User: The target is a SnoaL-like domain-containing protein from Paenibacillaceae: MMSREMKDMIDSYVQAYNTFDIEGMMSFLHDDITFRNIAGGEITTQTQGIQQFRELAQQSAAMFAVRCQTITGYNMSDNCIEVGITYTGTFAVDLPNGYKSGERLELTGTSKFKIADDKIILIEDYS

The starting binder is a nanobody: EVQLVESGGGVVQPGGSLRLSCVASRISRPLIAVAWYRQTPGNQRDWLATILVTGLSNYADSVKGRFTVSRDNAKNTVYLQMNSLRPEDTALYYCRDALGKYWGQGTLVTVSS

A model of the two together, with the target as the first chain:
């Protein structure tokens, strides 16, 4: 897949994320997608396969009234694209965890995507 | 500053079960995500499972079907139920705030005949 096509795919995936379009996000994913969240050099969660990732994405989306990933840069190689990400979010409702509606979350990090069969097959979020 | 304390480790025979606890203190709200790890001497920590504040959980393939993570948000406690234990499960077990940098001290599990 060409670098322009990979960039367009990642941009569209992030747009679906930002608009709470869960099935739009899934449409870019390989059925065998691996997702990892890595914080401080350690895996903090991992899913395997599109069904587990859908469940995680649904739970995550339900926590926010507003969320926005902004891509701050791209680094592309063969079938791999890494992006700088700033993330902002505002919690949707009072959660049983003590978070209050309107409380903000701000994070920065990078995301790594790998492409196979014209689909995203790996997402790793680093923070 | 968050403080995490693991407990429930001990010596158990192969095939046995143990339930580990991870208690969080000095927090104003339950942690959004808690992860369990284990470590043997000279090796990297291995991720085992993560549970969200909502109860959604995910597991490493090596423990899927034998280990179950759960939580009691009123007690700020996360549990790791370990069943069908094997000698290779012998390790120091840690919990961690998955969105932050706070680790527990670890609790030792020894599986031996």
């Amino acid at each position: 897949m060409m670098s322009r096509e990979m960039k367009d795919m990642i941009d569209s995936y992030v747009q679906a994320y930002n608009t709470f379009d869960i099935e739009g996000m899934m449409s870019f994913l390989h059925d065998d997608i691996t997702f990892r969240n890595i914080a401080g050099g350690e895996i903090t969660t991992q899913t395997q396969g599109i069904q587990q990732f859908r469940e995680l994405a649904q739970q995550s989306a339900a926590m926010f009234a507003v969320r926005c990933q902004t891509i701050t840069g791209y680094n592309m190689s063969d079938n791999c694209i890494e992006v700088g990400i700033t993330y902002t979010g505002t919690f949707a409702v009072d959660l049983p965890n003590g978070y209050k509606s309107g409380e903000r979350l701000e994070l920065t990090g990078t995301s790594k995507f790998k492409i196979a069969d014209d689909k995203i097959i790996l997402i790793e979020d680093y923070s | 500053e968050v403080q995490l304390v693991e407990s429930g480790g001990g010596v158990v025979q192969p095939g046995g079960s143990l339930r580990l606890s991870c208690v969080a203190s000095r927090i104003s709200r339950p942690l959004i995500a808690v992860a369990w790890y284990r470590q043997t001497p000279g090796n990297q920590r291995d991720w085992l499972a993560t549970i969200l504040v909502t109860g959604l959980s995910n597991y490493a393939d090596s423990v899927k079907g034998r280990f179950t993570v759960s939580r009691d948000n009123a007690k700020n406690t996360v549990y790791l139920q370990m069943n069908s234990l094997r000698p290779e499960d012998t390790a120091l077990y840690y919990c961690r705030d998955a969105l932050g940098k706070y680790w527990g001290q670890g609790t030792l599990v020894t599986v031996s005949s």

Where do they meet?

Model: The nanobody lies against the target's strand residues E42 to Q46, helix residues E55, L56 and Q59, and a stretch from N97 to E103. Numbering runs sequentially along each chain, not by an antibody scheme. All structures and binding effects here are model predictions, not experimental findings.

User: The first candidate makes the binder substitutions I32M, V53Y, L56A and A98N. The old residues touch, respectively, target Y99, N97, the helix and T44. Would you expect a stronger or weaker binder?

Model: Much weaker, by prediction, with no reliable placement on the target. Alanine may leave the helix uncovered, but any of the four changes could be responsible. The start remains the best design so far.

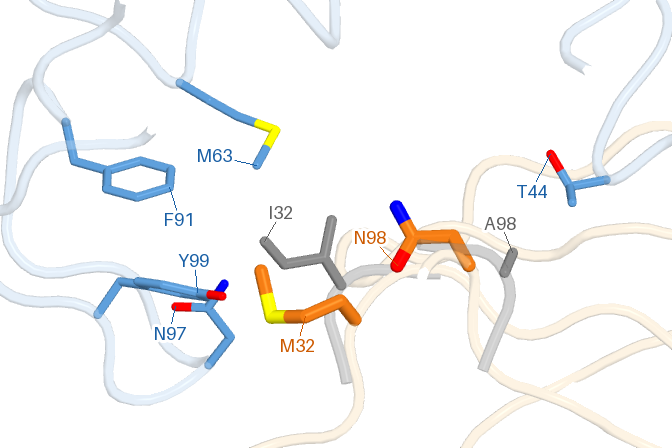
A98N and I32M overlaid on the earlier pose near target T44 and Y99, with old side chains gray, new ones orange and target residues blue. In every panel, a dashed line is a polar contact in that particular model; only those that persist from model to model count as bonds in the text.

User: Next are R29M, V53H, L56N and R96T. Binder R29 forms a salt bridge with target E103, V53 and L56 touch target N97 and the helix, and R96 hydrogen-bonds to target A39's backbone. Does this favour binding?

Model: It strongly disfavours predicted binding. The nanobody docks differently, with M29 against target Q52 and E55, H53 at target T44 and T45, and N56 and T96 without lasting contact. Losing both arginines may unmoor the original pose.

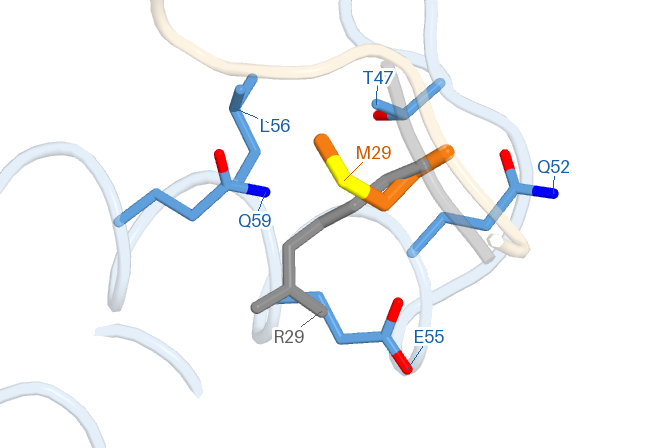
R29M near target Q52 and E55, with the old binder overlaid on the new pose.

User: In CDR2, L52 only brushes target L56 and Q59, and N58 grazes target T45 to T47 and Q52. Are L52M and N58G harmful or helpful?

Model: Very harmful in the model, which cannot place the binder with confidence. Such light contacts do not explain this, though glycine might loosen CDR2.

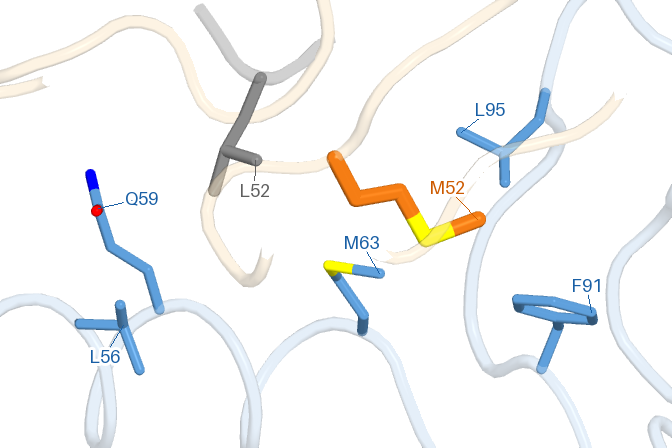
L52M near target L56, Q59 and M63.

User: Take R29G, P30G, L56F and A98L. Binder R29 holds target Y99 and E103, P30 skims target P96 and N97, L56 meets the helix and A98 meets target T44. Is this a downgrade?

Model: Yes, a predicted downgrade. F56 and L98 keep the same partners, and G30 gains a backbone hydrogen bond to target N97. The salt bridge disappears, however, and two glycines probably make CDR1 floppier.

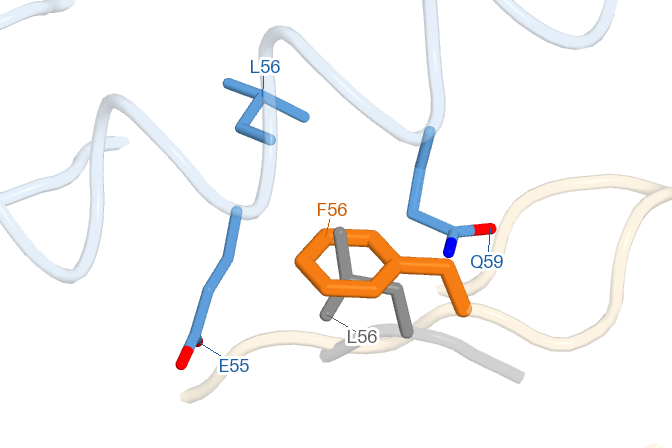
L56F beside target E55, L56 and Q59.

User: Do P30I, I32V, V53I and R96G give the target a stronger partner? P30 and V53 sit by target N97, I32 touches target Y99, and R96 bonds to target A39.

Model: No, a far weaker one is predicted, with no trustworthy pose. Glycine cannot replace arginine's side-chain hydrogen bond, though the other changes may matter too.

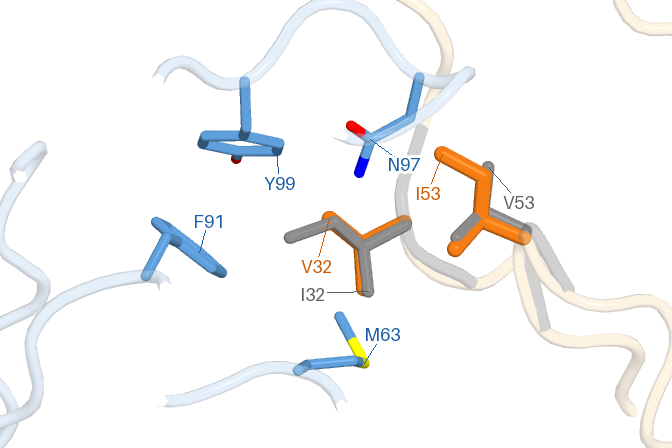
V53I and I32V overlaid on the earlier pose near target N97 and Y99.

User: Say we introduce L56Y, L99I, G100R and K101N. Binder L56 rests on the helix, while the three CDR3 residues have no regular partner. Gain, loss or no real change?

Model: A predicted gain, making this the best design so far. Y56 keeps the helix contacts, I99 grazes target F91 and L105, and N101 stays free. R100 forms a salt bridge with target E103, and binder N58 gains hydrogen bonds to target T45 and Q46. The new charge pair is a plausible contributor, but it is not isolated.

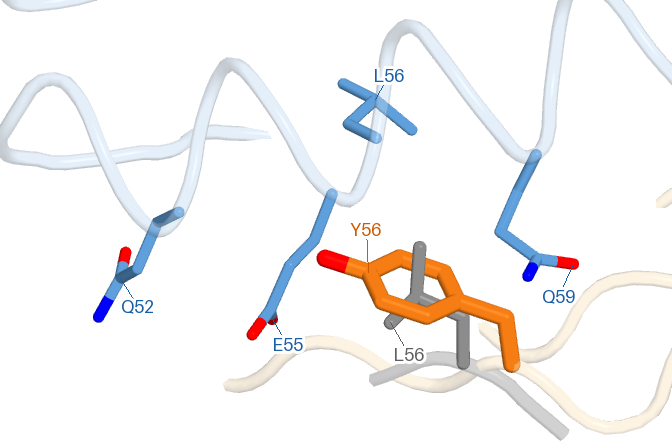
L56Y beside target E55, L56 and Q59.

User: Binder R29 now lies against target Y99 and S101, and Y56 against the helix. With R29K and Y56H, is the binder stronger or weaker?

Model: Stronger, as modelled, and both are carried forward. K29 touches target E103, and H56 keeps the helix contacts. Binder V53 reaches target M63 and framework N73 reaches target L95, while N58 loses its hydrogen bonds. Better coverage of those hydrophobic residues may outweigh that loss.

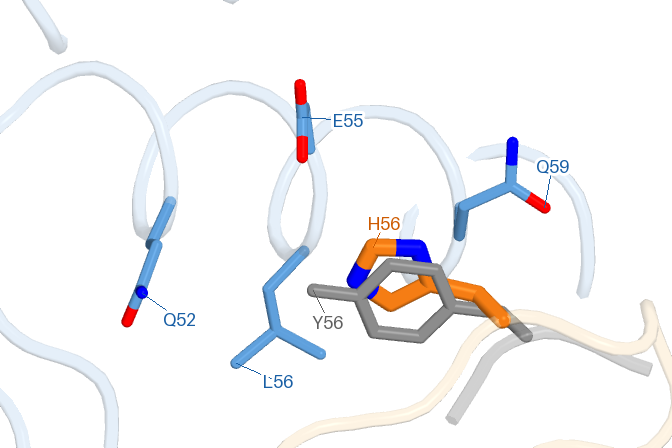
Y56H beside target E55, L56 and Q59.

User: What about S28T, P30G, A33I and H56Y? S28 brushes target Y99, P30 touches target L95, A33 has no steady partner and H56 meets the helix. Do they favour or disfavour binding?

Model: Neither, the predictions suggest, so none is kept. T28 loses contact, G30 only skims target Y99, and Y56 stays on the helix. I33 reaches target M63 as binder I32 leaves it, so gains and losses may cancel.

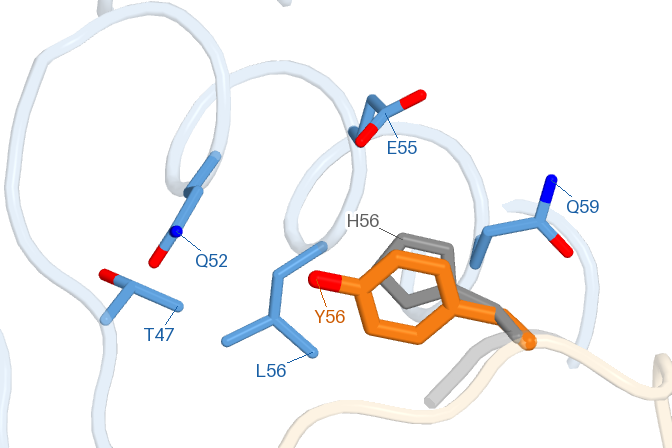
H56Y beside target E55, L56 and Q59.

User: Binder L31 makes no lasting contact, while T54 hydrogen-bonds to target Q59 and touches M63. Are L31T and T54V harmful or helpful?

Model: Very harmful to the predicted complex. T31 makes a backbone hydrogen bond to target N97, but V54 hardly reaches target Q59, and contacts with target V93 and L95 fall away. Valine has threonine's shape without its hydroxyl, so the missing hydrogen bond is a likely factor.

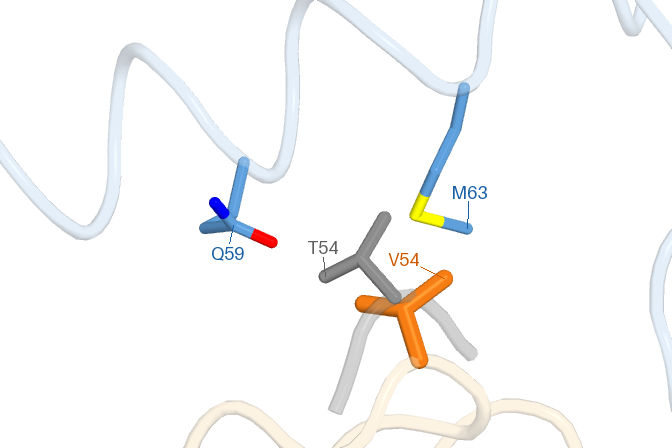
T54V near target Q59 and M63.

User: Binder A35 grazes target T44, and N58 lightly touches target T45 to T47, Q52 and L56. Should A35G with N58D be considered a downgrade?

Model: Yes, a large one in the model. The pose changes, leaving G35 unengaged and D58 hydrogen-bonded to target N97. A negative charge may sit poorly at the original spot, although the glycine could also be responsible.

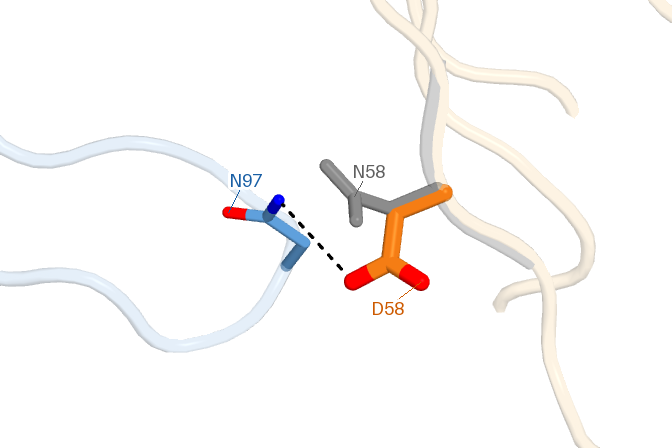
N58D near target N97, with the old binder overlaid on the new pose.

User: S28 brushes target Y99, and L52 now nestles against target Q59 and M63. Do S28N and L52Y make a stronger partner?

Model: No, a much weaker one is expected, and no convincing pose emerges. Tyrosine may fit poorly into leucine's space against the helix.

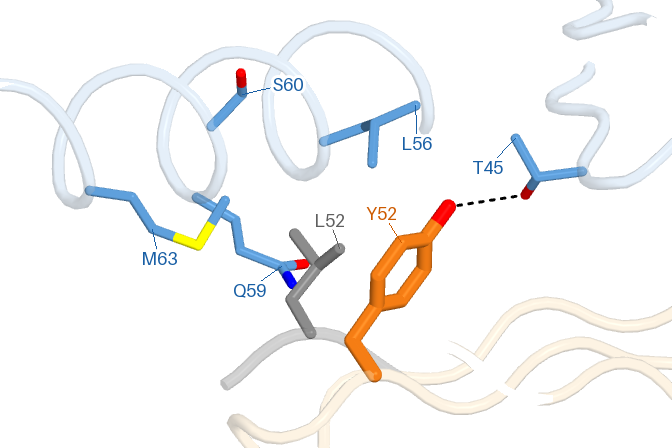
L52Y near target Q59 and M63.

User: Say we make A35L and T54H, where A35 skims target T44 and T54 meets target Q59 and M63. Gain or loss?

Model: A large predicted loss, without a dependable pose. Both side chains grow, so crowding is plausible, and histidine may not reproduce threonine's hydrogen bond.

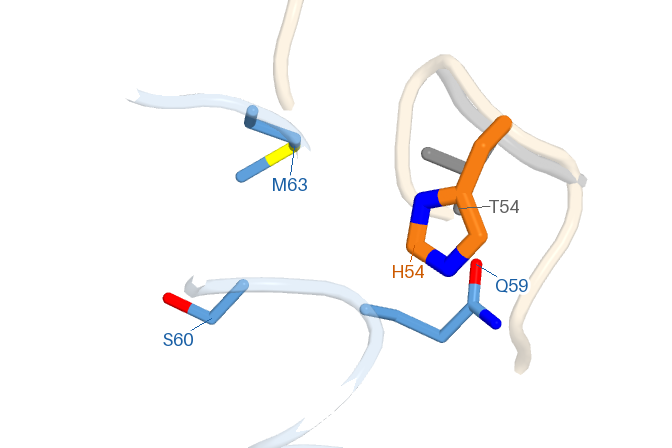
T54H overlaid on the earlier pose near target Q59 and M63.

User: Consider K29R, L31G, I32V and I99V. K29 touches target E103, L31 is free, I32 touches target M63 and F91, and I99 also meets F91. Stronger or weaker?

Model: Far weaker, by prediction. R29 and V99 lose contact, G31 grazes target N97, and V32 shifts to target Y99. Binder L52 and V53 also leave target M63. The shorter valines may fail to fill the hydrophobic patch, and glycine may loosen CDR1.

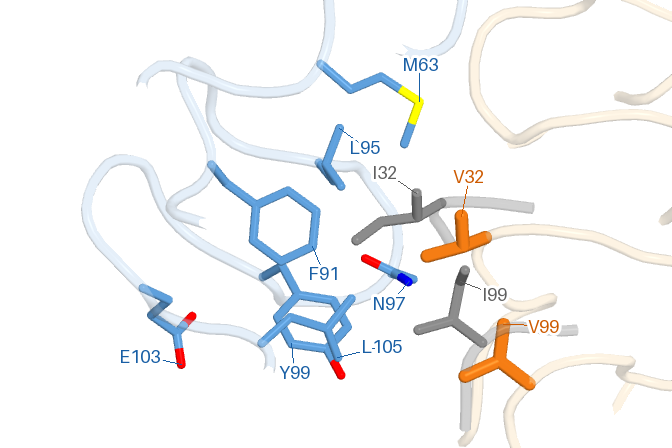
I32V and I99V near target M63, F91 and Y99.

User: A33 has no steady partner, and H56 lies on target E55, L56 and Q59. Do A33I and H56W favour binding?

Model: They favour predicted binding, giving a new best design so far. I33 touches target M63. W56 keeps the helix contacts, extends to target T45 and T47, and hydrogen-bonds to target E55. Its broad ring seems suited to spanning helix and strand. A33I also appears in the earlier neutral candidate, which points toward tryptophan without proving it.

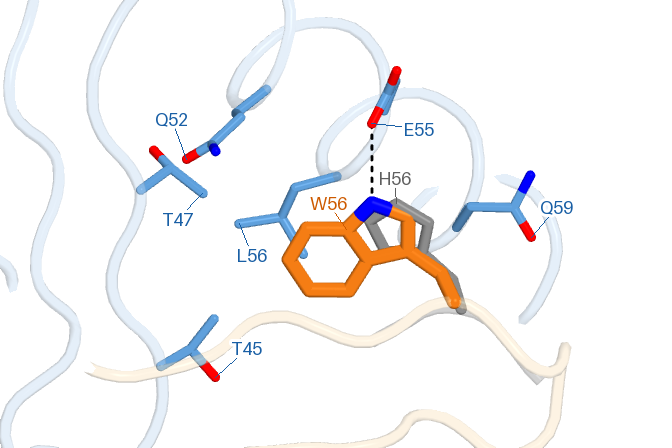
H56W among target T45, T47, E55, L56 and Q59.

User: S28 now rests on target Y99, and L52 on target Q59 and M63. Are S28M and L52T harmful or helpful?

Model: Harmful, as computed. M28 only brushes target Y99, T52 keeps M63 but loses Q59, and binder P30 pulls away from target V93, K100 and S101. Threonine probably covers too little of the helix, while methionine may unsettle CDR1.

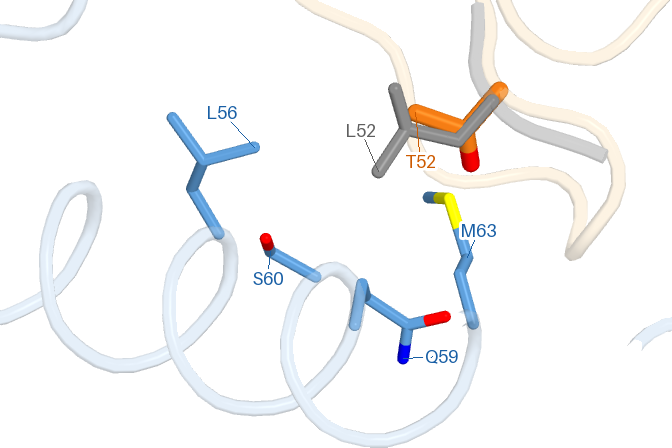
L52T near target Q59 and M63.

User: Next come T50D, L52K, V53I and R100Y. T50 hydrogen-bonds to target T44's backbone, L52 and V53 flank target M63, and R100 pairs with target E103. Is that a downgrade?

Model: Yes, a severe predicted downgrade, with no reliable docking. The substitutions put charges into a largely uncharged contact area and remove the salt bridge partner, and either could be costly.

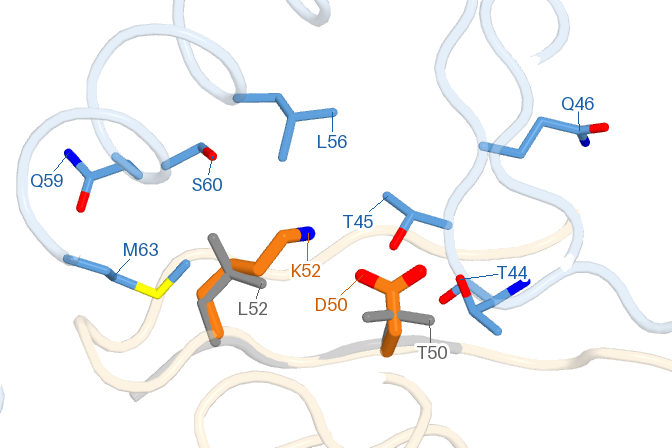
L52K and T50D overlaid on the earlier pose near target T44, Q59 and M63.

User: K29 touches target E103, and W56 spans helix and strand. Do K29R and W56Y give a stronger partner?

Model: No, a weaker one in the model. R29 forms a salt bridge with target E103, but Y56 loses target T45, T47 and the hydrogen bond to E55. Binder S28 and P30 also shed contacts. The added charge pair apparently cannot make up for these losses.

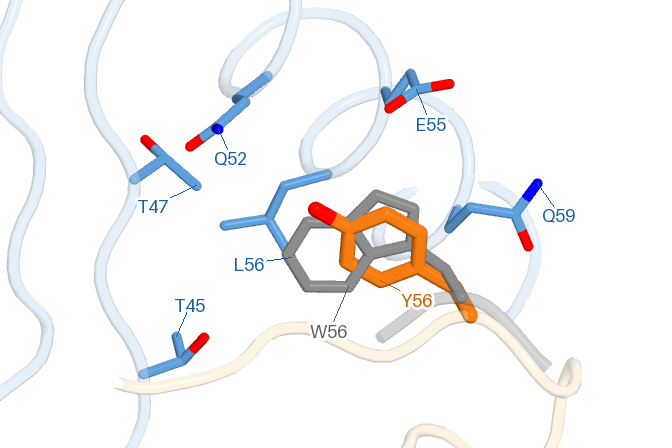
W56Y near target T45, T47 and E55.

User: Say we make L52F and R100I, replacing the leucine on target Q59 and M63 and the arginine paired with target E103. Gain or loss?

Model: A large computed loss. F52 adds contact with target L56, but I100 has no steady partner, and binder S28 and P30 lose contacts. The missing salt bridge, the bulkier ring or both may be responsible.

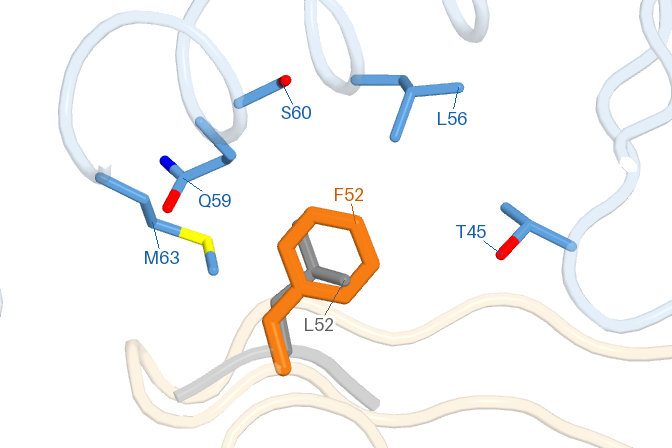
L52F near target L56, Q59 and M63.

User: Take S28P, I32K, T54A and R96N. The old residues meet, respectively, target Y99, the M63 and F91 patch, Q59 and A39. Stronger or weaker?

Model: Much weaker, by prediction, and no credible pose is found. Lysine would bring a charge to a hydrophobic patch and alanine lacks threonine's hydroxyl, but the individual effects cannot be separated.

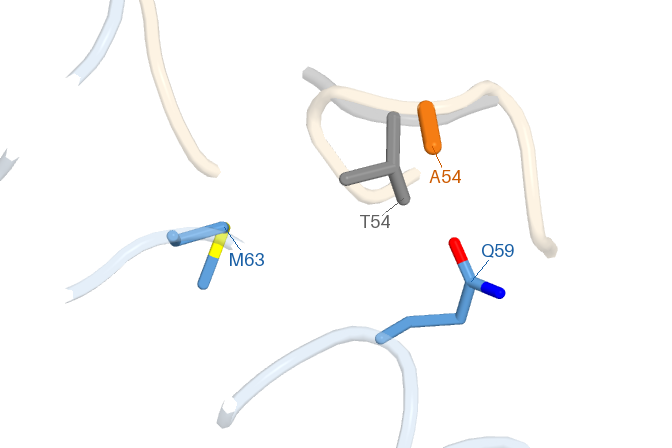
T54A overlaid on the earlier pose near target Q59 and M63.

User: Which design is best overall?

Model: The one carrying R29K, A33I, L56W, L99I, G100R and K101N. Its interface is confidently modelled, and it is predicted to bind far better than the start. Its sequence is: EVQLVESGGGVVQPGGSLRLSCVASRISKPLIIVAWYRQTPGNQRDWLATILVTGWSNYADSVKGRFTVSRDNAKNTVYLQMNSLRPEDTALYYCRDAIRNYWGQGTLVTVSS

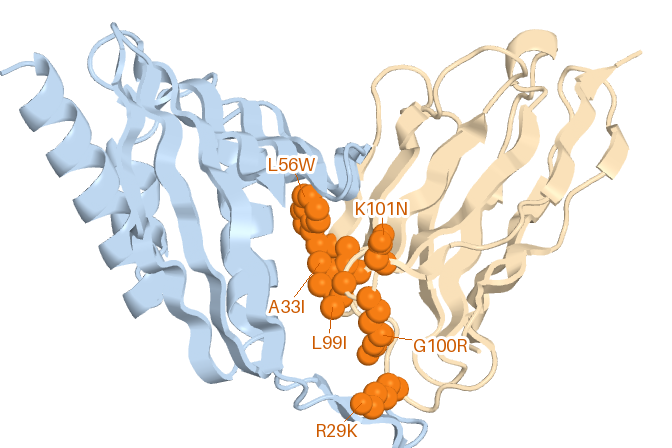
The whole final complex, with the target pale blue, the binder pale orange and side chains that differ from the start as orange spheres.

User: What does this target want from a binder?

Model: The predictions favour hydrophobic cover over target M63, F91 and V93, supplied by binder I32, I33, L52, V53 and I99, with P30 against target L95 and Y99. At binder position 56 they favour tryptophan, which bridges helix and strand and hydrogen-bonds to target E55.

Polar contacts surround that core. Binder T54 bonds to target Q59, while Y37, T50, N58 and R96 bond to the target backbone at I43, T44, Q46 and A39. Positive side chains suit the acidic residues, with binder R100 and K29 at target E103 and framework R45 at target E42.

Because every candidate combines substitutions, the warnings are inferences. The predictions disfavour replacing binder L52, T54, N58, R96 or R100, shrinking the isoleucines at 32 and 99, putting a small residue at 56, or bringing charge into the hydrophobic patch.